Minibinder edits against a Rhodothermus marinus DNA polymerase beta domain protein

A lone tyrosine, flanked by a phenylalanine and a methionine, is the landmark of this mostly helical site on the DNA polymerase beta domain protein region from Rhodothermus marinus. The binder has 93 residues and lays two helices along that surface. All structures and outcomes here come from computation, and none has been checked at the bench.

Target sequence: MPVVDFEAIGRVLARDPNVLAGWVFGSAREGTVRPGGDLDIGVLVEDPHAWDALAELRACLQEATGVDAIDLVVLNEAHPFLQFEAISGREVWCRDRERTLDFVVYVARAYEDAMILLQRGLRMGAQECCRASLLRDGEITRGLCDFILQVA

Starting binder: GEALQKAIKRFAEAMEKYQKEAEKIQKLFEEFIEESKDISDEEYEELKKESAEKMKSDLEKLEKDREEPKKARKELKKAAKEELEEEKEEEEQ

In silico complex, binder last:
């Protein structure tokens, strides 16, 4: 299995002034990429819409690692679940420690908040499922769903 | 540094545990829906009582356990602040 060269990734990120920090996450954070697998790299950047610079960065990462399937994720506006997965991985570069630490603290809060909202959504989804079940399966199913969900 | 990495790991573990509890409740509800199909009224009333008791206890535990990820996040924030203060002190030397 190809070995991930974390130091080479860090050097590529260091050369791009748009990149503030970078992490290797997903299965590759352990140091190898499965044949045909993706190399997930998350970056915190100055300008998340610098499309030309981001495309060049991805190409440089492919060249430096020998991995064609680079999944370069711009973390600035990503979903909190993805942001948290990235910062929990292996940090390979950091240009501005204070801004990076501020981002990490922000992500932890955003991830916790998103999980709480997901749990509320599951409760509301269960209520809608009970209403649909009543229309299909009759009053008994609705009554049971309502009884169980009253604890929520 | 090492303190921050440990705090991130502890927070991740707390969040994973919380997520597993929430997924357990979702699975229990899905099982109840499936088991409630094509059963007698007597069986339905018994299933309802059993399911309500399981799910109620788990929901109460989930609400109570919400505090563990919050505590771990506050420790993470503290560790990040301490690392930044250490870096600033080194720059002043």
């Amino acid at each position: 299995m190809p070995v991930v060269d974390f130091e080479a990734i860090g050097r590529v990120l260091a050369r791009d002034p748009n990149v503030l920090a970078g992490w290797v996450f997903g299965s590759a954070r352990e140091g190898t990429v499965r044949p045909g697998g993706d190399l997930d790299i998350g970056v915190l950047v100055e300008d998340p819409h610098a499309w030309d610079a981001l495309a060049e960065l991805r190409a440089c990462l492919q060249e430096a690692t020998g991995v064609d399937a680079i999944d370069l994720v711009v973390l600035n506006e990503a979903h909190p679940f993805l942001q948290f997965e990235a910062i929990s991985g292996r940090e390979v570069w950091c240009r501005d420690r204070e801004r990076t630490l501020d981002f990490v603290v922000y992500v932890a809060r955003a991830y916790e908040d998103a999980m709480i909202l997901l749990q509320r959504g599951l409760r509301m989804g269960a209520q809608e499922c009970c209403r649909a079940s009543l229309l299909r399966d009759g009053e008994i199913t609705r009554g049971l769903c309502d009884f169980i969900l009253q604890v929520a | 540094g090492e303190a921050l990495q440990k705090a991130i790991k502890r927070f991740a573990e707390a969040m994973e545990k919380y997520q597993k509890e929430a997924e357990k409740i979702q699975k229990l509800f899905e099982e109840f829906i499936e088991e409630s199909k094509d059963i007698s009224d007597e069986e339905y009333e018994e299933l309802k009582k059993e399911s309500a008791e399981k799910m109620k206890s788990d929901l109460e535990k989930l609400e109570k356990d919400r505090e563990e990820p919050k505590k771990a996040r506050k420790e993470l924030k503290k560790a990040a602040k301490e690392e930044l203060e250490e870096e600033k002190e080194e720059e002043e030397q």

Target residues are always marked as such, and all others belong to the binder. Each mutant is made from the best design so far, the baseline, and compared with it.

1. Phe29→Gln is predicted to associate with the target more readily than the starting design. On helix 1, the phenylalanine rests against target Ala126, Cys129, Cys130 and Cys145, whereas the glutamine only grazes target Arg123. Elsewhere, Phe11 picks up target Glu112. Giving up hydrophobic packing usually costs something, so the contacts do not readily explain the gain. This mutant becomes the baseline.

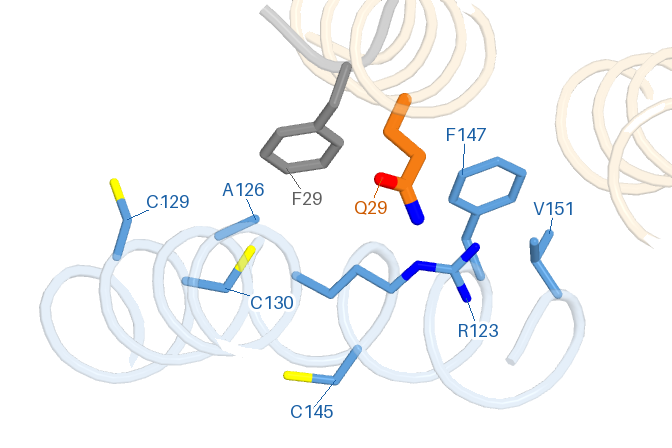
Phe29→Gln near target Arg123, Ala126, Cys129 and Cys130, with the old side chain gray, the new one orange and target residues blue. Only one of the repeated predictions is pictured each time, with dashes for its possible hydrogen bonds; the discussion ignores those that don't recur across predictions.

2. Lys48→Gln/Glu83→Asn/Leu84→Met gives a modelled interface far worse than the baseline's. All three sit on helix 2. Lys48 has no stable partner in this baseline, but Glu83 forms a salt bridge with target Arg97, and Leu84 lies against target Glu98 and Leu101. The mutant cannot be placed reliably. Losing the charge at 83 may contribute, though no edit is isolated, and none is kept.

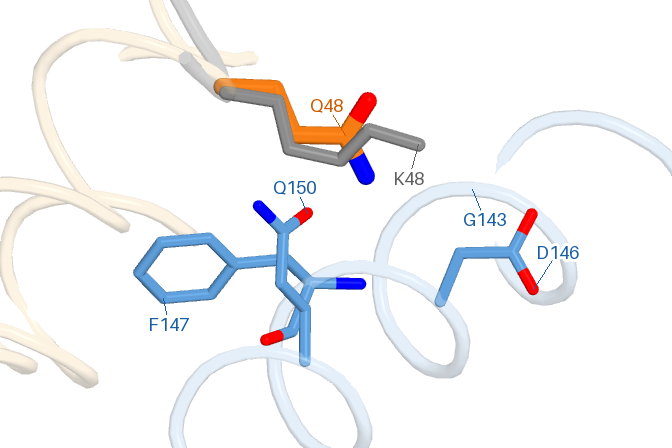
Lys48→Gln, overlaid on the earlier pose, near target Gly143, Asp146, Phe147 and Gln150.

3. Tyr18→Leu/Phe32→Thr/Leu84→Tyr is expected to bind about as avidly as the baseline. On helix 1, position 18 loses its hydrogen bond to target Gln119, and position 32 lets go of target Leu144. Tyr84 leaves target Leu101 but hydrogen-bonds to target Glu98. The binder also shifts, bringing Asp41 and Tyr44 onto target Arg136 and Glu45 near the like charge of target Asp137. Gains and losses may cancel, and the baseline stays.

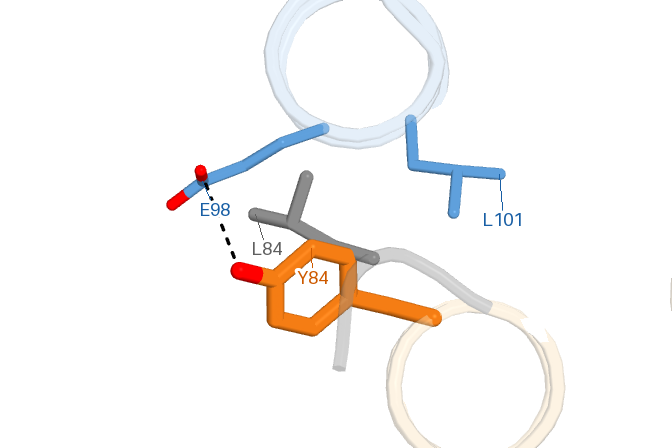
Leu84→Tyr beside target Glu98 and Leu101.

4. Ala80→Leu makes for a far worse binder in the prediction. The alanine's methyl group on helix 2 sits directly against target Leu101, and with leucine no dependable pose emerges. The likely reading is that the helices approach too closely here to admit a larger side chain, even a hydrophobic one. Ala80 stays.

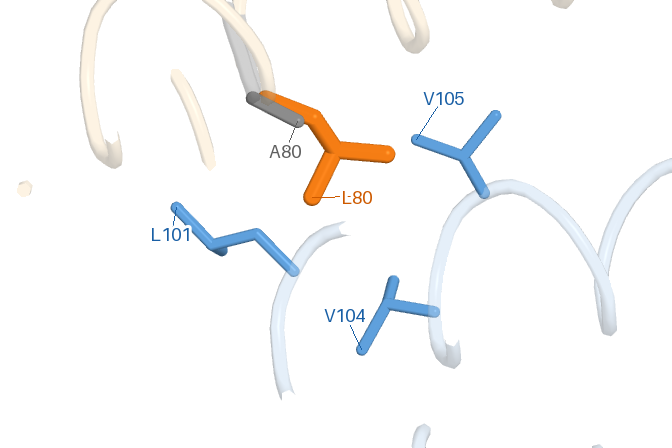
Ala80→Leu, overlaid on the earlier pose, with target Leu101, Val104 and Val105.

5. Phe11→Tyr/Ala22→Pro/Lys70→Glu is predicted to associate far less readily than the baseline. Phe11 nestles among target Phe84, Ala108, Tyr111 and Glu112, Ala22 meets target Gln119, and Lys70 brushes target Glu112. The mutant has no trustworthy pose and is dropped. Any edit could be responsible: tyrosine adds a hydroxyl to a largely nonpolar pocket, proline can disrupt helix 1, and glutamate puts one acid near another.

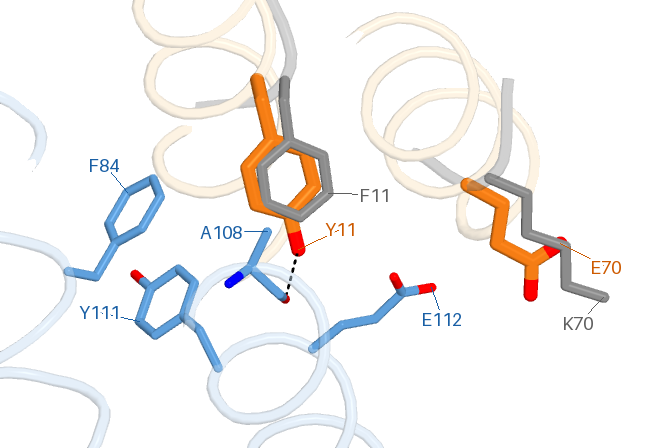
Phe11→Tyr/Lys70→Glu with target Phe84, Ala108, Tyr111 and Glu112.

6. Leu84→Phe yields a far poorer computed interface than the baseline. The ring touches target Glu98 and Leu101 just as leucine does, and Glu87 even gains a salt bridge to target Arg97, so the contacts leave the drop unexplained. Bulk alone is a doubtful cause, since tyrosine is tolerated here alongside the other edits of mutant 3. Leu84 stays.

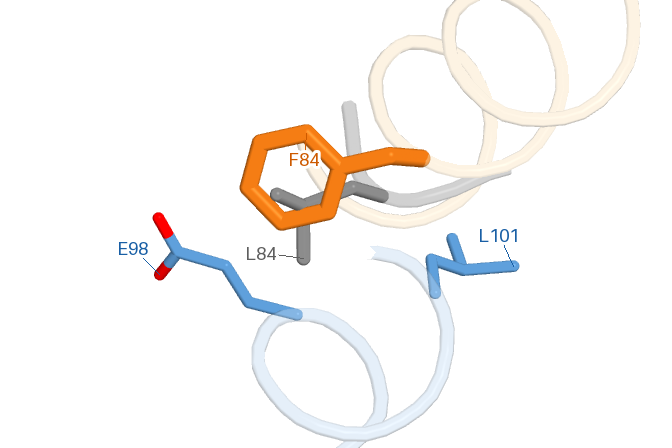
Leu84→Phe next to target Glu98 and Leu101.

7. Leu59→Met/Leu62→Phe/Lys88→Arg is expected to bind far less avidly than the baseline. Along helix 2, position 59 moves from target Val151 to target Arg123, Phe62 makes fuller contact with target Gln119, and Arg88 forms a salt bridge with target Glu98. Phe11 loses target Glu112. Perhaps the middle of the helix fits less well without its leucines, but the edits cannot be separated. All are discarded.

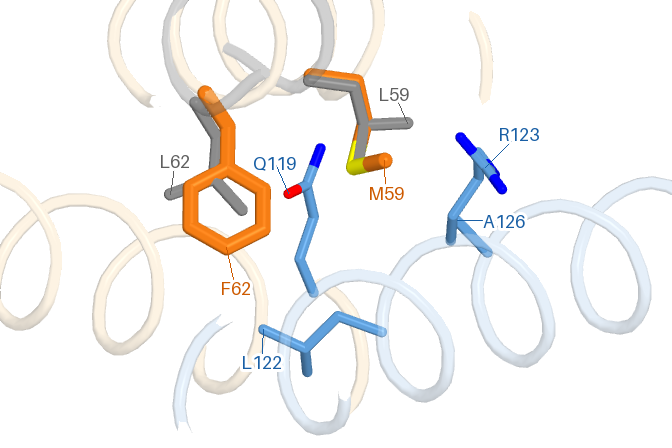
Leu59→Met/Leu62→Phe near target Gln119, Leu122, Arg123 and Ala126, with the old binder overlaid on the new pose.

8. Tyr18→Lys makes for a worse predicted binder. Tyrosine leans on target Ile116 and hydrogen-bonds to target Gln119, while lysine only skims target Met115 and Gln119. The pose moves, and Phe11 loses target Glu112. Leucine also gives up the hydrogen bond in mutant 3 with no net cost, so the trouble may be a charge where nonpolar bulk fits better. Tyr18 stays.

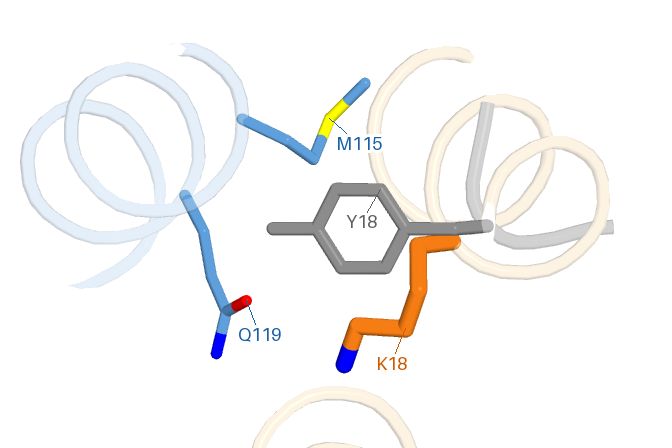
Tyr18→Lys by target Met115 and Gln119, with the old binder overlaid on the new pose.

9. Tyr44→Phe/Lys77→Glu is modelled to associate more readily than the baseline. Tyr44, early in helix 2, has no lasting contact, whereas Phe44 settles against target Ser133 and Arg136. Glu77 keeps the lysine's contact with target Val105 and adds a salt bridge to target Arg109. As the binder shifts, Ile25, Gln29 and Phe32 reach target Leu122, Gly125 and Cys129, respectively. Both charge matching and a more easily buried ring plausibly help, and the pair joins the baseline.

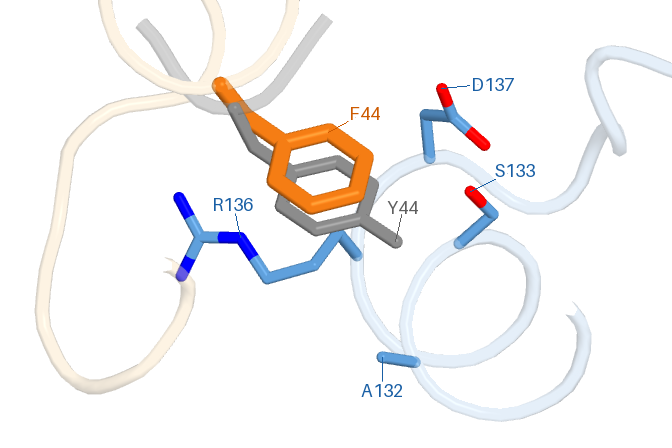
Tyr44→Phe near target Ser133, Arg136 and Asp137, with the old binder overlaid on the new pose.

10. Tyr18→Ala/Arg73→Tyr/Glu77→Asp has a much worse predicted interface than the new baseline. Ala18 no longer reaches target Met115 or Gln119. Tyr73 still lies along the target helix but lacks the arginine's salt bridge to target Glu112, and the shorter Asp77 loses the bridge to target Arg109. New contacts from Ile8, Lys56 and Arg66 apparently cannot make up for these losses, and nothing is carried forward.

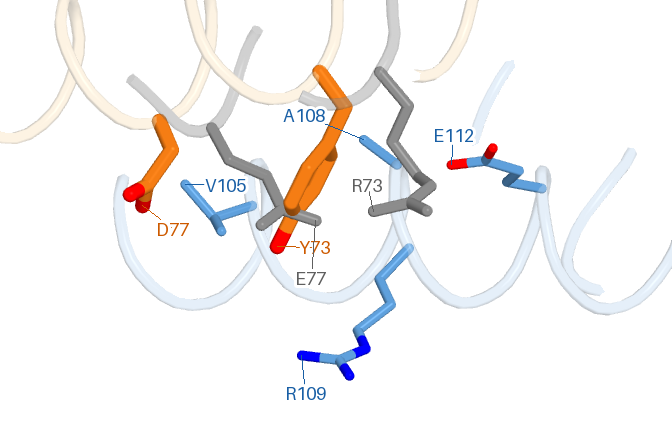
Arg73→Tyr/Glu77→Asp with target Val105, Ala108, Arg109 and Glu112.

11. Arg73→Lys/Glu77→Ala/Glu83→Asp is predicted to bind much less avidly than the baseline. Lys73 preserves the salt bridge to target Glu112 but not the packing against target Ala108 and Arg109. Ala77 loses both target Val105 and Arg109. Asp83 still pairs with target Arg97, although it and Leu84 come away from target Leu101. This suggests that reach and packing matter here along with charge. The baseline is unchanged.

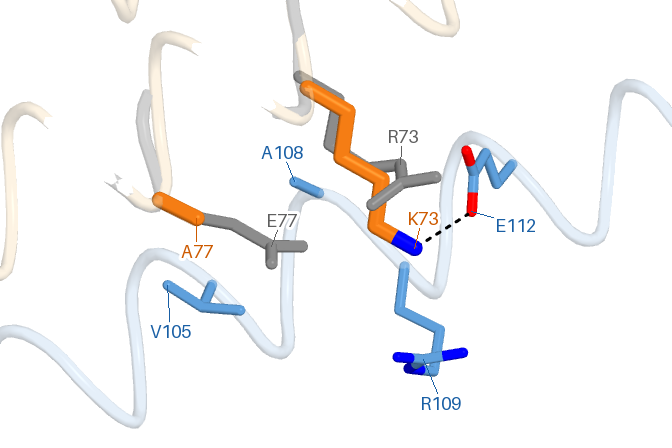
Arg73→Lys/Glu77→Ala facing target Val105, Ala108, Arg109 and Glu112.

12. Leu76→Glu/Glu77→Thr makes for a far worse binder as modelled. In the baseline, Leu76 covers target Ala108, while Glu77 engages target Val105 and Arg109. The mutant finds no convincing placement and is set aside. A carboxylate against a nonpolar patch is probably costly, and threonine cannot replace the salt bridge, but their separate shares are unknown.

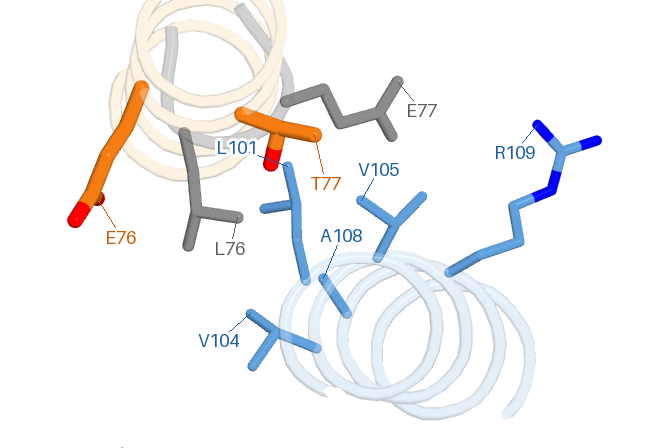
Leu76→Glu/Glu77→Thr near target Val104, Val105, Ala108 and Arg109.

13. Ala12→Gly/Lys37→Pro/Lys48→Val is expected to associate more readily than the baseline. Lys48, which in this baseline pairs with target Asp137, gives way to a valine tucked against target Ile140, Thr141 and Leu144. Nearby, Phe44 gains target Thr141 and Glu45 gains target Ile140. Pro37, in the connecting loop, comes just within reach of target Arg136, with which Ser36 now makes a backbone hydrogen bond. Gly12 keeps only a trace of the contact with target Phe84. Covering the hydrophobic patch and stiffening the loop are both reasonable explanations, and all three edits are kept.

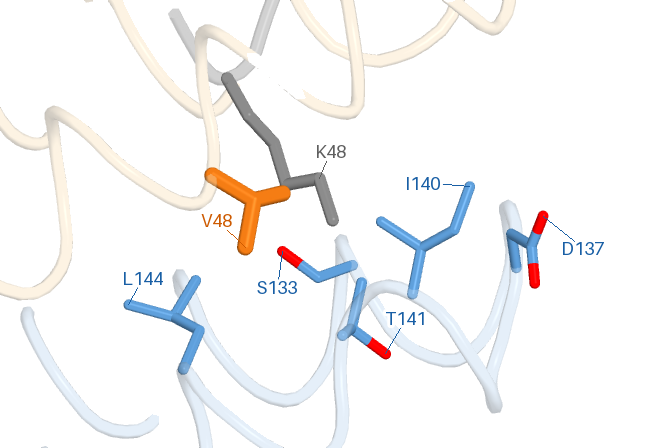
Lys48→Val among target Asp137, Ile140, Thr141 and Leu144.

14. Ile39→Ala leaves the computed interface about equal to the baseline's. This loop residue makes a backbone hydrogen bond with target Arg136 both before and after the edit, which suggests that its side chain contributes little. With nothing gained, Ile39 stays.

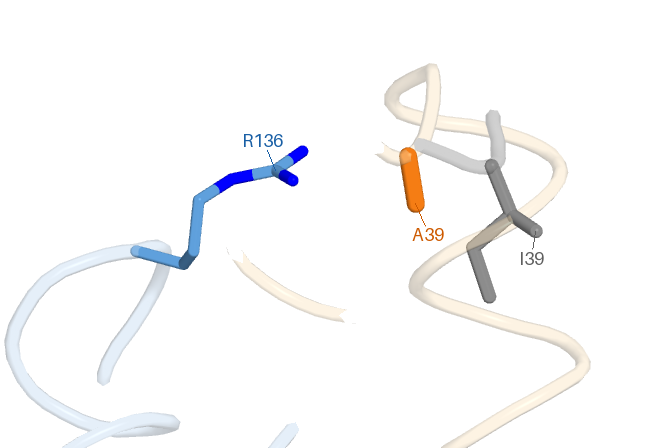
Ile39→Ala beside target Arg136.

15. Gln19→Met/Phe32→Tyr is predicted to bind less avidly than the baseline. Met19 retains target Met115 and adds target Leu118. Tyr32 holds on to target Cys129 but loses target Ser133 and Leu144, and the backbone hydrogen bonds linking Ser36 and Ser40 to target Arg136 disappear. The added hydroxyl may unsettle the loop end of the interface, though it is not tested alone. Neither edit is kept.

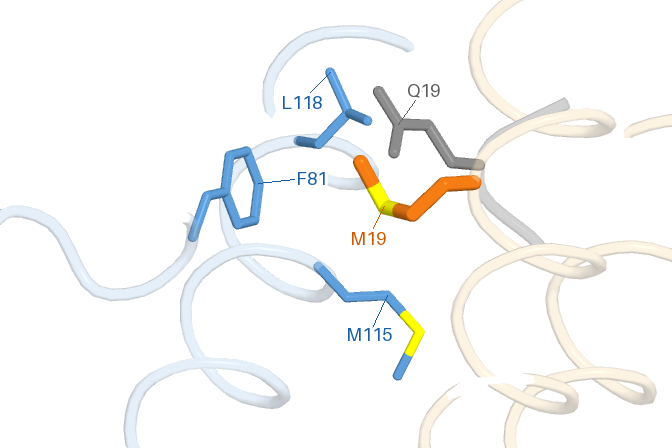
Gln19→Met near target Phe81, Met115 and Leu118.

16. Arg73→Tyr on its own makes for a worse predicted binder. The ring maintains contact with target Ala108 and Arg109, but the salt bridge to target Glu112 is gone. Glu77 also slips off target Val105, and Met55 off target Cys129. The arginine's ion pair seems to outweigh any repulsion from nearby target Arg109, so Arg73 stays.

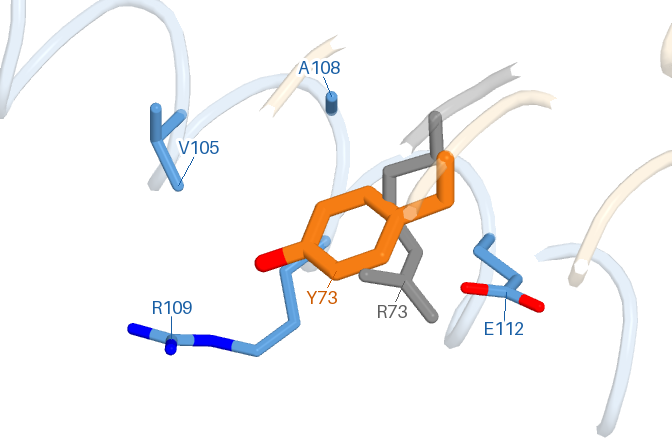
Arg73→Tyr against target Val105, Ala108, Arg109 and Glu112.

17. Leu59→Phe/Glu83→Asp is modelled to associate about as readily as the baseline. Phe59 turns glancing contacts with target Leu122 and Val151 into real packing, while Asp83 keeps both target Arg97 and Leu101. In exchange, Gln26 loses target Leu122 and Met55 loses target Cys129. Packing appears to be merely redistributed, and the baseline stands.

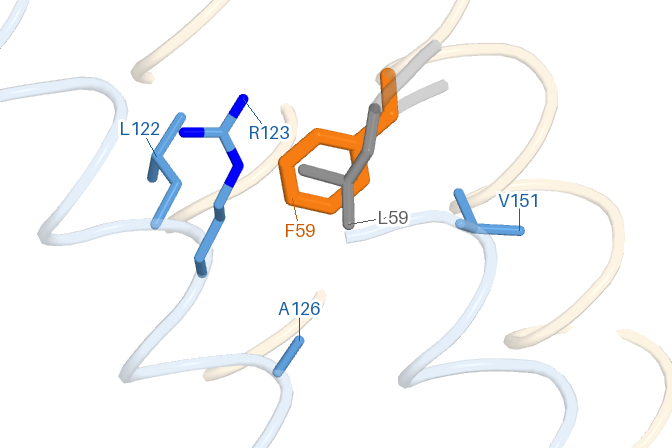
Leu59→Phe with target Leu122, Arg123, Ala126 and Val151.

The best design overall is mutant 13, which carries Ala12→Gly/Phe29→Gln/Lys37→Pro/Tyr44→Phe/Lys48→Val/Lys77→Glu. It is predicted to be a far better binder than the start, and its interface is modelled with confidence.

Final binder: GEALQKAIKRFGEAMEKYQKEAEKIQKLQEEFIEESPDISDEEFEELVKESAEKMKSDLEKLEKDREEPKKARKELEKAAKEELEEEKEEEEQ

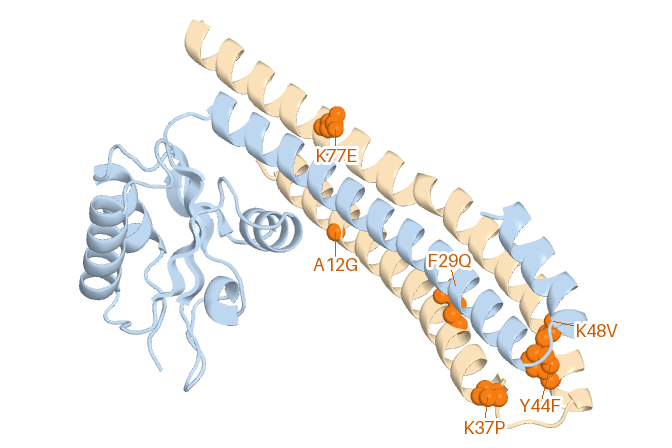
The whole final complex, with the target pale blue, the binder pale orange and side chains that differ from the start as orange spheres.

So what does this target want? On helix 1, the predictions favor a largely nonpolar face, with Phe11 and Met15 around target Tyr111, an uncharged, bulky residue at 18, and Phe32 against target Cys129 and Leu144. Position 29 does better with glutamine than phenylalanine, and in the final model it hydrogen-bonds to the backbone of target Leu122. Around the turn, the favored design offers target Arg136 backbone hydrogen bonds and the charge of Asp41, while hydrophobic Phe44 and Val48 cover target Ile140 and Thr141.

Further along helix 2, the predictions favor complementary charges that also pack: Arg73 for target Glu112, Glu77 for target Arg109, and an acid at 83 for target Arg97. Among these belong leucines at 76 and 84 and a small residue at 80. Single edits argue against lysine at 18, tyrosine at 73, leucine at 80 and phenylalanine at 84. Combined edits add more tentative warnings against proline within helix 1, a charge at 76 and a shorter side chain at 77.